# Fitting a nanobody to the helices of a response regulatory domain

How do you grip a surface where greasy side chains sit among small polar ones, with charged loops alongside? Nonpolar groups gain from being buried, while polar groups need a partner to replace the water they lose. That is the problem posed by our target, a response regulatory domain-containing protein from Sphingomonas.

Here is the target: MVLIVEDQPLHAKLFRDTLNASGFRSVTSATGLEGGLMAARIRPDLILIDVILPDMDGRTLIATLSSDQGADTVPIMAISARQDREMEESCLAAGASSFTAKPVVLAALVREARRLVGVTA

And here is our starting binder, a nanobody: QVQLQQSGGGLVQAGGSLRLSCAASGRTSSILPLGWFRQAPGKEREFVGGINFILDRTTYADSVRGRFTISRDDAKATVYLQMNSLKPEDTAVYYCATLSFSGGGWTRGGYSIWGQGTQVTVSS

Predicted structure:
């Protein structure tokens, strides 16, 4: 199960449809609050978070969903229209497992999702 | 925006108990982790314990484990720190804080929204 936290409806649909066509099950949330509550409810195997959200900085959500105590955390892919090194570094420091810049190359999105959940093929 | 209002505290004899309260406001406060910190005179502020509501995880510093308990009343948007078996060494100003991005993490480095502090004094 993949949770996609993305407020732009076209991007959310694109990511969901792409991942579903590649064998994942996925759901979307349009806000950081909704995304956090959904993560608690469904306990996803992977979370995609757009850093730009309408109700909070996505890095706050990344930090909330990451355990500063280590190994049990669900992998988080940060997605951002900002692709500068400062943004990437701050997402990784918040606890993201990877950083993907928009516009998203869909084949690369699928490969990264598989890598993060431990599927190498 | 999230705001924190503390209450509780005061003077208690060693072996006694106190409960501190931290009331949170703001729409997103329901998912943000909350930490308790304390600062004794002449010492650096130290982590006491924290709760992550989304991950259903509570952690405690070794010095308070087994004596302090963090709980939440969702209806009141309030987090409590129940302090039992208090020792004079627990004397400090206690703060609650919520995680907000400014450097990441559960510890002081990621906490940017703080309550006003409340004094706890434990007499021998």

Every structure and every effect on binding here comes from a computational model, not from measurement. Numbering runs sequentially along each chain.

At the start, the binder's first loop, CDR1, rests T28 on target D55 and M56, I31 on target L33, L37 and M56, and P33 on target T64. CDR2 lies against the target around T64 to Q69, and CDR3 meets target R59, T60 and A63.

## Round 1: S30R, N52G, F101L, G103S

We begin with S30R, N52G, F101L and G103S, and the variant ranks far lower than the start. It cannot be placed reliably, so we have only the old contacts to reason from. Binder N52 hydrogen-bonds to the backbone of target T64, and glycine has no side chain to offer. Binder F101 also gives up the ring that covers target R59 and T60. Either loss could matter.

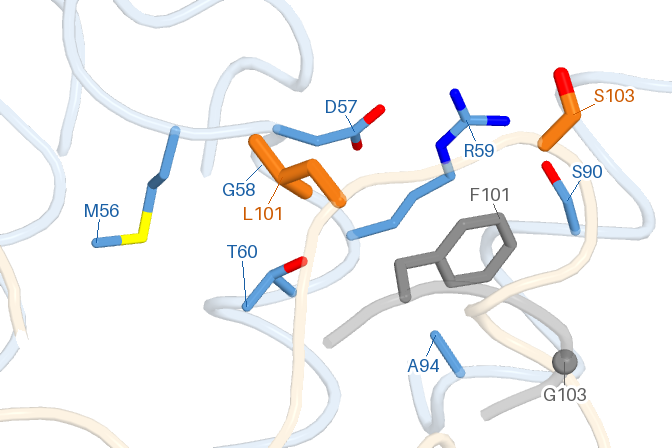
F101L and G103S laid onto the earlier pose, with old side chains gray, new ones orange, and target residues including R59 and T60 blue. Each close-up shows one of several predicted models, with close polar atoms joined by dashes; the discussion ignores those that don't recur across predictions.

## Round 2: S30H, I54T, L55N, L99F

Back on the starting design, S30H, I54T, L55N and L99F are expected to reduce affinity sharply. No dependable complex emerges. In the original CDR2, I54 lies against target A40 and T64, and its neighbour L55 against target L65 and S67. Making both polar plausibly weakens that patch, though four simultaneous mutations leave the cause open.

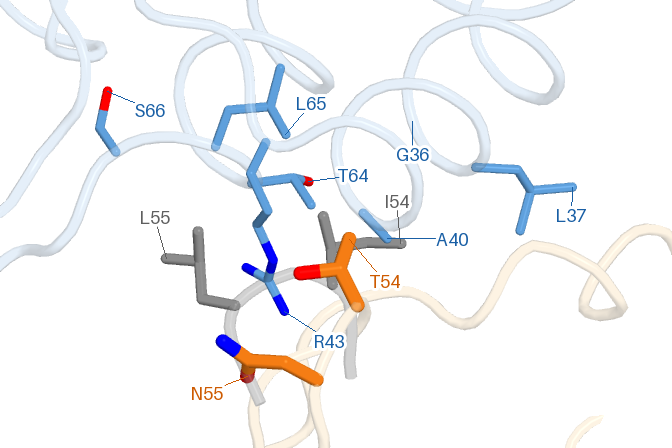
I54T and L55N on the earlier pose, with target A40, T64 and L65.

## Round 3: I31V, P33R, F101P, G104P

With I31V, P33R, F101P and G104P, the design ranks lower than the start. The binder shifts, and its new R33 forms a salt bridge with target D68 and a hydrogen bond to the backbone of target A63. But binder V31 loses isoleucine's hydrophobic contacts, T28 lets go, P101 only grazes the surface, and P104 finds no lasting partner. The losses seem to outweigh the gains, and we keep the start.

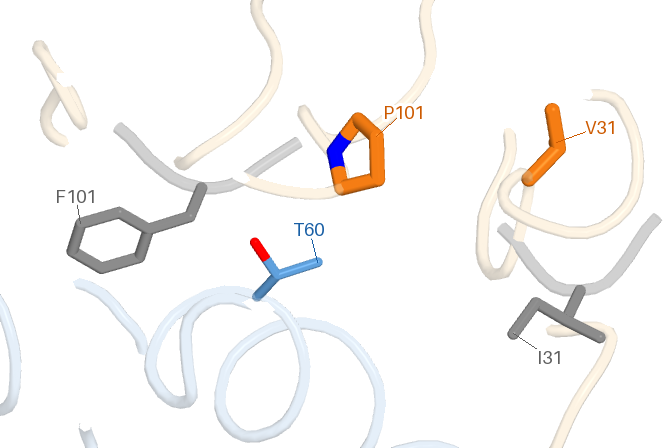
F101P and I31V with target T60, the old binder laid onto the new pose.

## Round 4: I31V, L55Y, F101P

Next come I31V, L55Y and F101P, for which the model expects a large reduction in affinity. The binding geometry is uncertain. Valine shortens the binder's reach toward target L33, L37 and M56, tyrosine adds bulk beside target L65, and proline removes an aromatic ring and a backbone NH near target T60. We cannot separate their effects.

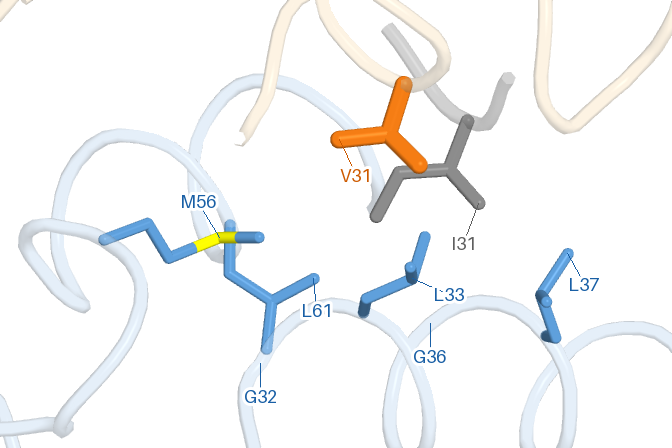
I31V with target L33, L37, M56 and L61.

## Round 5: I31P, P33V, T59S, S100Y

The combination of I31P, P33V, T59S and S100Y ranks far below the start, which remains the best design so far. Again there is no trustworthy placement. Binder I31 and P33 both touch the target originally, and moving a rigid proline from one position to the other may reshape CDR1.

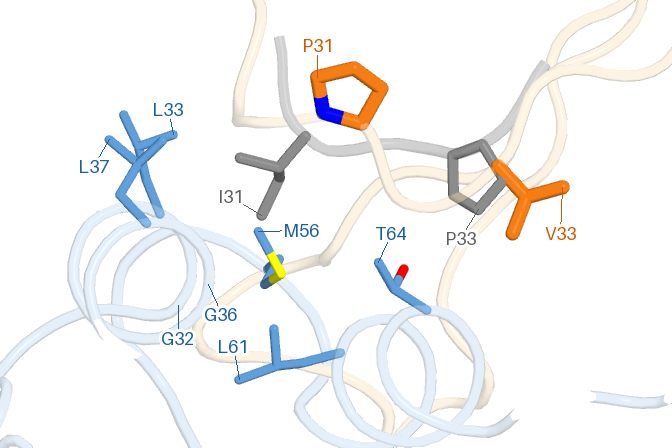
I31P and P33V on the earlier pose, with target L33, L37, M56 and T64.

## Round 6: P33R, G104P, G110S

Now take P33R, G104P and G110S. Together they are expected to enhance affinity, and all three carry forward. The pose shifts. Binder R33 keeps proline's contact with target T64 and adds a hydrogen bond to target S67. Binder P104, where glycine had no stable contact, sits on target S66 and A94 and makes a backbone hydrogen bond to S67. Binder S110 stays unengaged.

CDR1 changes its grip too: T28 releases its partners and I31 leaves target L33, while binder L32 settles onto target M56, T60 and L61. Notice that round 3 also contains P33R and G104P. Their value apparently depends on the mutations that accompany them.

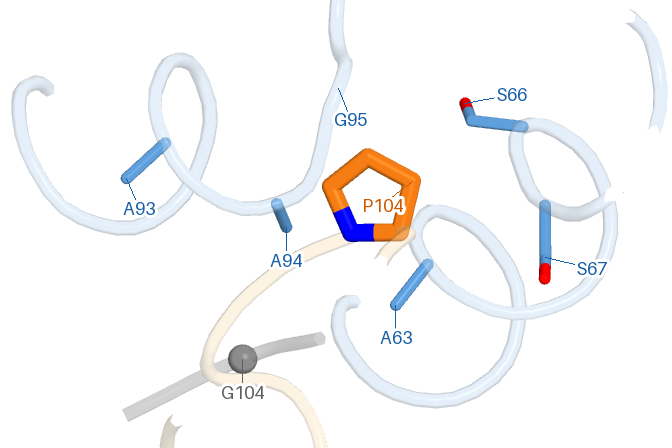
G104P with target S66, S67 and A94, the old binder laid onto the new pose.

## Round 7: L99P, S102G, G109S, Y111F

Adding L99P, S102G, G109S and Y111F gives a variant that ranks higher and becomes the best design so far. The contacts do not explain why. Binder L99 only brushes target T60, and binder S102 target A93 and A94; after mutation, none of the four positions holds a steady contact. An effect on the shape of CDR3 is possible.

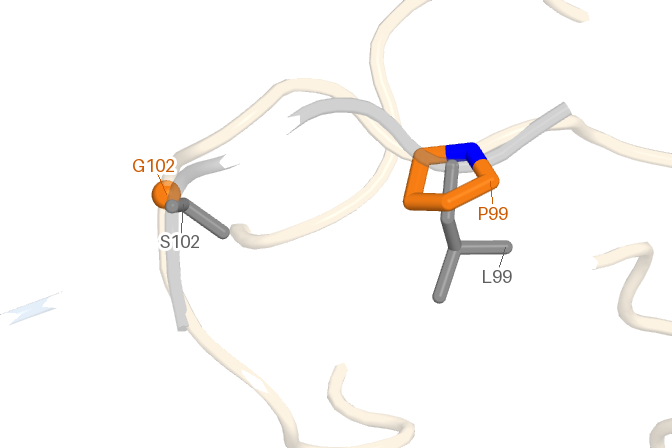
S102G and L99P, with no target residue near enough to draw.

## Round 8: L32E, I54D, P104L

L32E, I54D and P104L are expected to reduce affinity greatly, and we leave them behind. The model finds no convincing complex. Before mutation, binder L32 covers target M56, T60, L61 and T64, and binder I54 covers target G36, L37 and T64. Burying carboxylates on these uncharged surfaces is probably costly. Leucine at binder position 104 also removes proline's backbone constraint beside target S67.

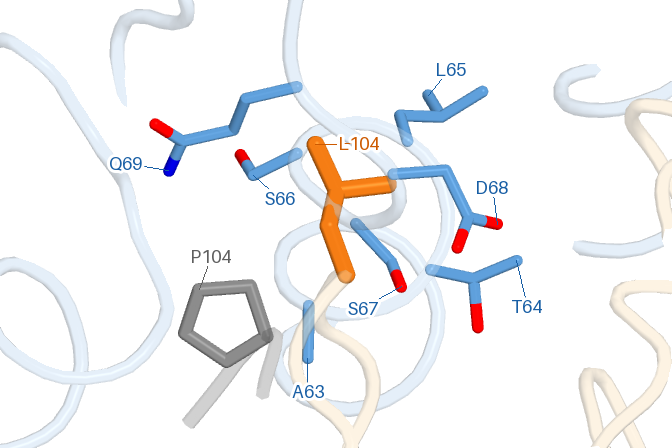
P104L on the earlier pose, with target A63, S66 and S67.

## Round 9: I31V, F53L

The pair I31V and F53L ranks higher than the round 7 design, so both carry forward. Neither position has a lasting target contact before or after. Elsewhere, binder L55 picks up target L65, a leucine pairing that suggests an indirect benefit. I31V appears in two earlier losing variants, but the isoleucine is by now out of the interface, which may make trimming it harmless.

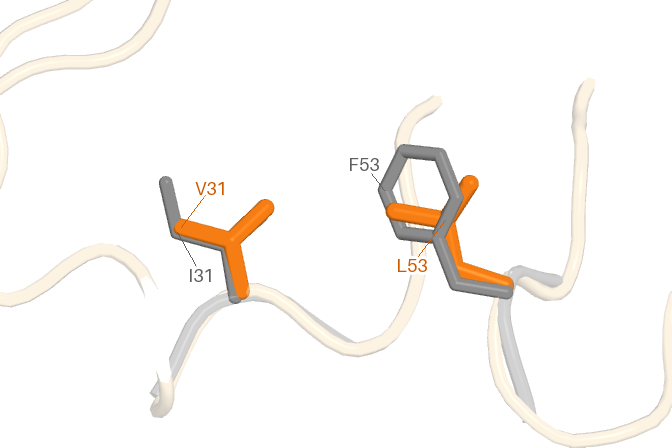
I31V and F53L, with no target residue within drawing range.

## Round 10: R33K, S100N, P104G

With R33K, S100N and P104G, the variant ranks far lower than the best design so far. Binder K33 still hydrogen-bonds to target S67, though it no longer nestles against it, and N100 loses only a faint contact. Binder G104, however, surrenders proline's fit against target A63, S66 and A94, along with the backbone hydrogen bond to S67. That is the likeliest cause, although binder L55 and T59 also lose their hold on target L65 and D68.

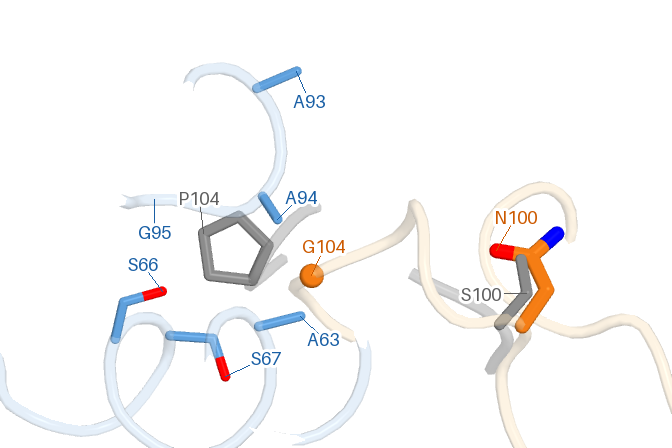
P104G and S100N with target A63, S66, S67 and A94.

## Round 11: S100G, F101P

S100G and F101P are expected to leave affinity about the same, so the round 9 design stays. Binder position 100 still skims target T60, and P101 rests on target D57 and R59 as phenylalanine does. In this pose, the aromatic ring appears dispensable.

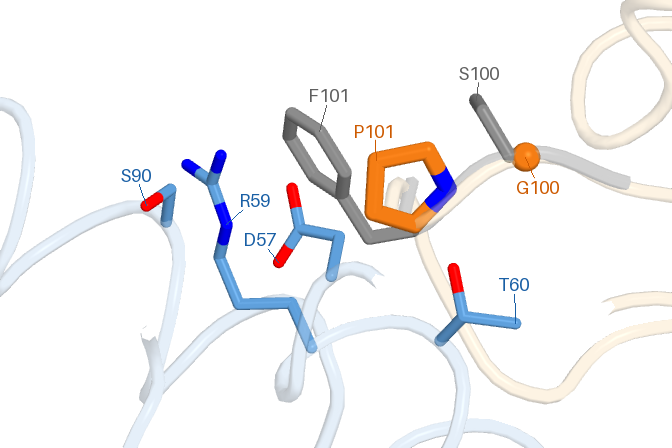
F101P and S100G with target D57, R59 and T60.

## Round 12: L34V, F101P, R108V

Combining L34V, F101P and R108V leaves the ranking essentially unchanged, and none is kept. Binder positions 34 and 108 have no consistent target partner either way. Binder P101 retains target D57 but loses target R59, which again suggests a tolerant position.

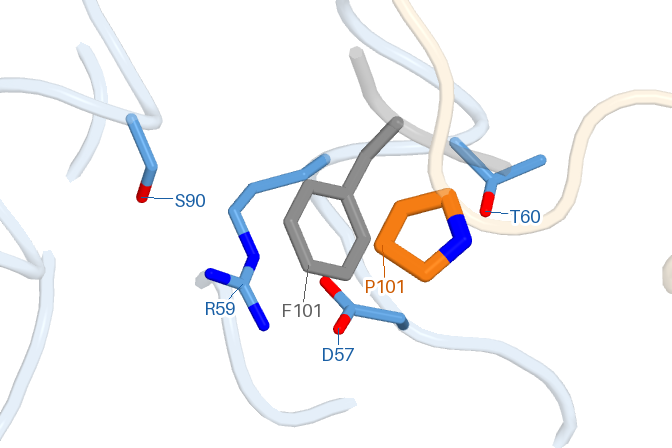
F101P with target D57, R59, T60 and S90.

## Round 13: L32I, G102I

Two isoleucines, from L32I and G102I, rank lower than the best design so far. Binder I32 touches the same target residues as leucine, I102 loses glycine's glancing contact with target A93 and A94, and binder L55 slips off target L65. Branching close to the backbone may disturb either loop, but we cannot tell which.

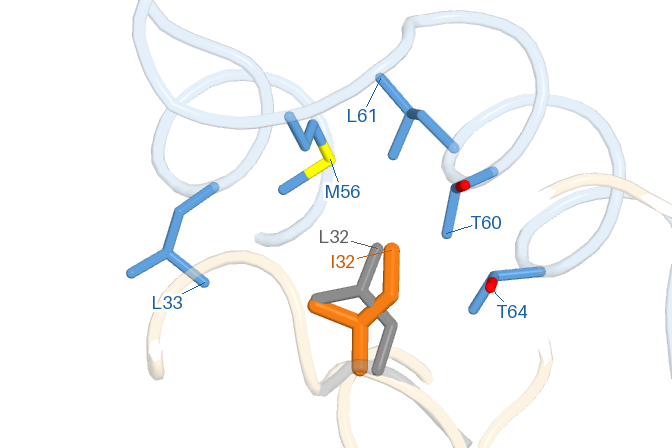
L32I with target M56, T60, L61 and T64.

## Round 14: S30I, L32P, L55I, W106Y

For S30I, L32P, L55I and W106Y, expected affinity falls steeply. No reliable structure results, but three established contacts are at stake: binder L32 on the patch around target M56, binder L55 on target L65 and Q69, and binder W106, which leans on and hydrogen-bonds to target D68. Proline may distort CDR1, and tyrosine puts its hydrogen-bond donor in a different place from tryptophan.

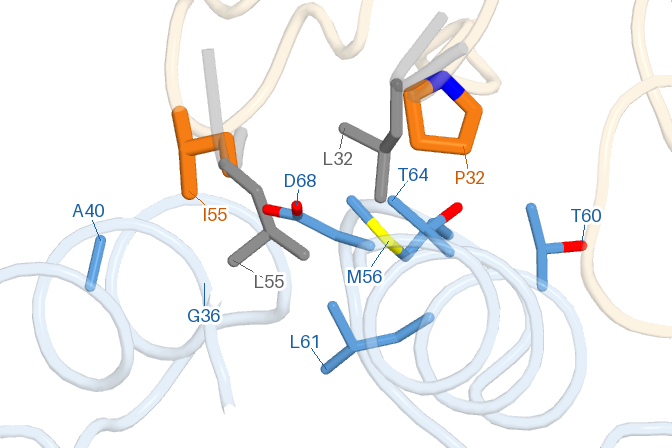
L32P and L55I with target M56, T60, L61 and T64.

## Round 15: R57T, F101I, G102M, P104Y

R57T, F101I, G102M and P104Y rank far below the round 9 design. Binder I101 preserves the old contacts, and M102 even gains target R59 and S90. But binder Y104 abandons target A63 and S67, hydrogen-bonding to the backbone of target S66 instead. Binder positions 57 and 59 both lose their hydrogen bonds to target D68. Removing the repulsion between binder R57 and target R43 apparently does not compensate.

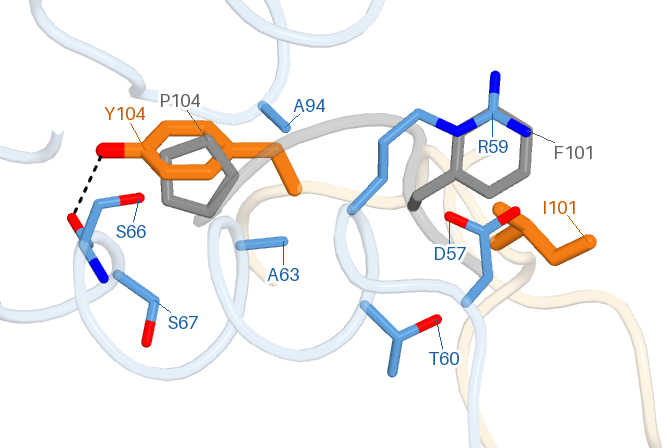
P104Y and F101I with target D57, R59, S66, S67 and A94.

## The resulting design and what this target wants

The best overall is the round 9 design, which ranks far higher than the start and has a confidently predicted interface. It carries I31V, P33R, F53L, L99P, S102G, G104P, G109S, G110S and Y111F.

Here is its sequence: QVQLQQSGGGLVQAGGSLRLSCAASGRTSSVLRLGWFRQAPGKEREFVGGINLILDRTTYADSVRGRFTISRDDAKATVYLQMNSLKPEDTAVYYCATPSFGGPGWTRSSFSIWGQGTQVTVSS

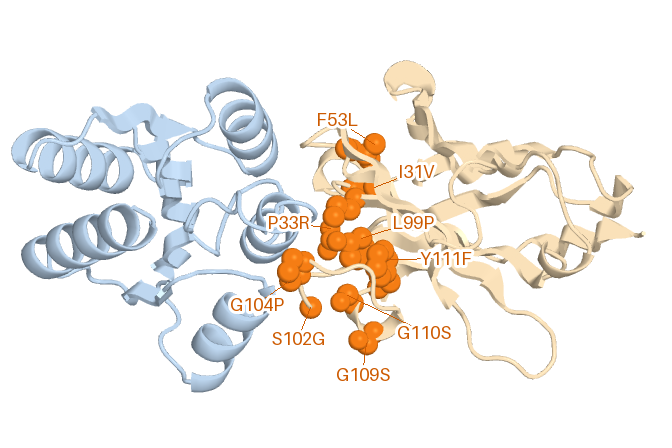
The whole final complex, with the target pale blue, the binder pale orange, and side chains that differ from the start as orange spheres.

So what do the predictions favor? Because mutations always arrive in groups, each answer is an inference. First comes aliphatic cover for the target's hydrophobic surface: binder L32 on target M56 and L61, binder I54 on target G36 and L37, and binder L55 on target L65. Next comes a compact proline at binder position 104, fitted against target A63, S66, S67 and A94.

Around that packing, they favor hydrogen-bond partners: binder N52 for the backbone of target T64, a long donor such as binder R33 for target S67, and binder R57, T59 and W106 for target D68. Binder position 101 is more forgiving in the final pose, accepting phenylalanine or proline.

The predictions argue against charged or polar replacements in the aliphatic patch, against exchanging P104 for something more flexible or bulkier, and against trading the hydrogen bonds to target S67 and D68 for extra packing elsewhere.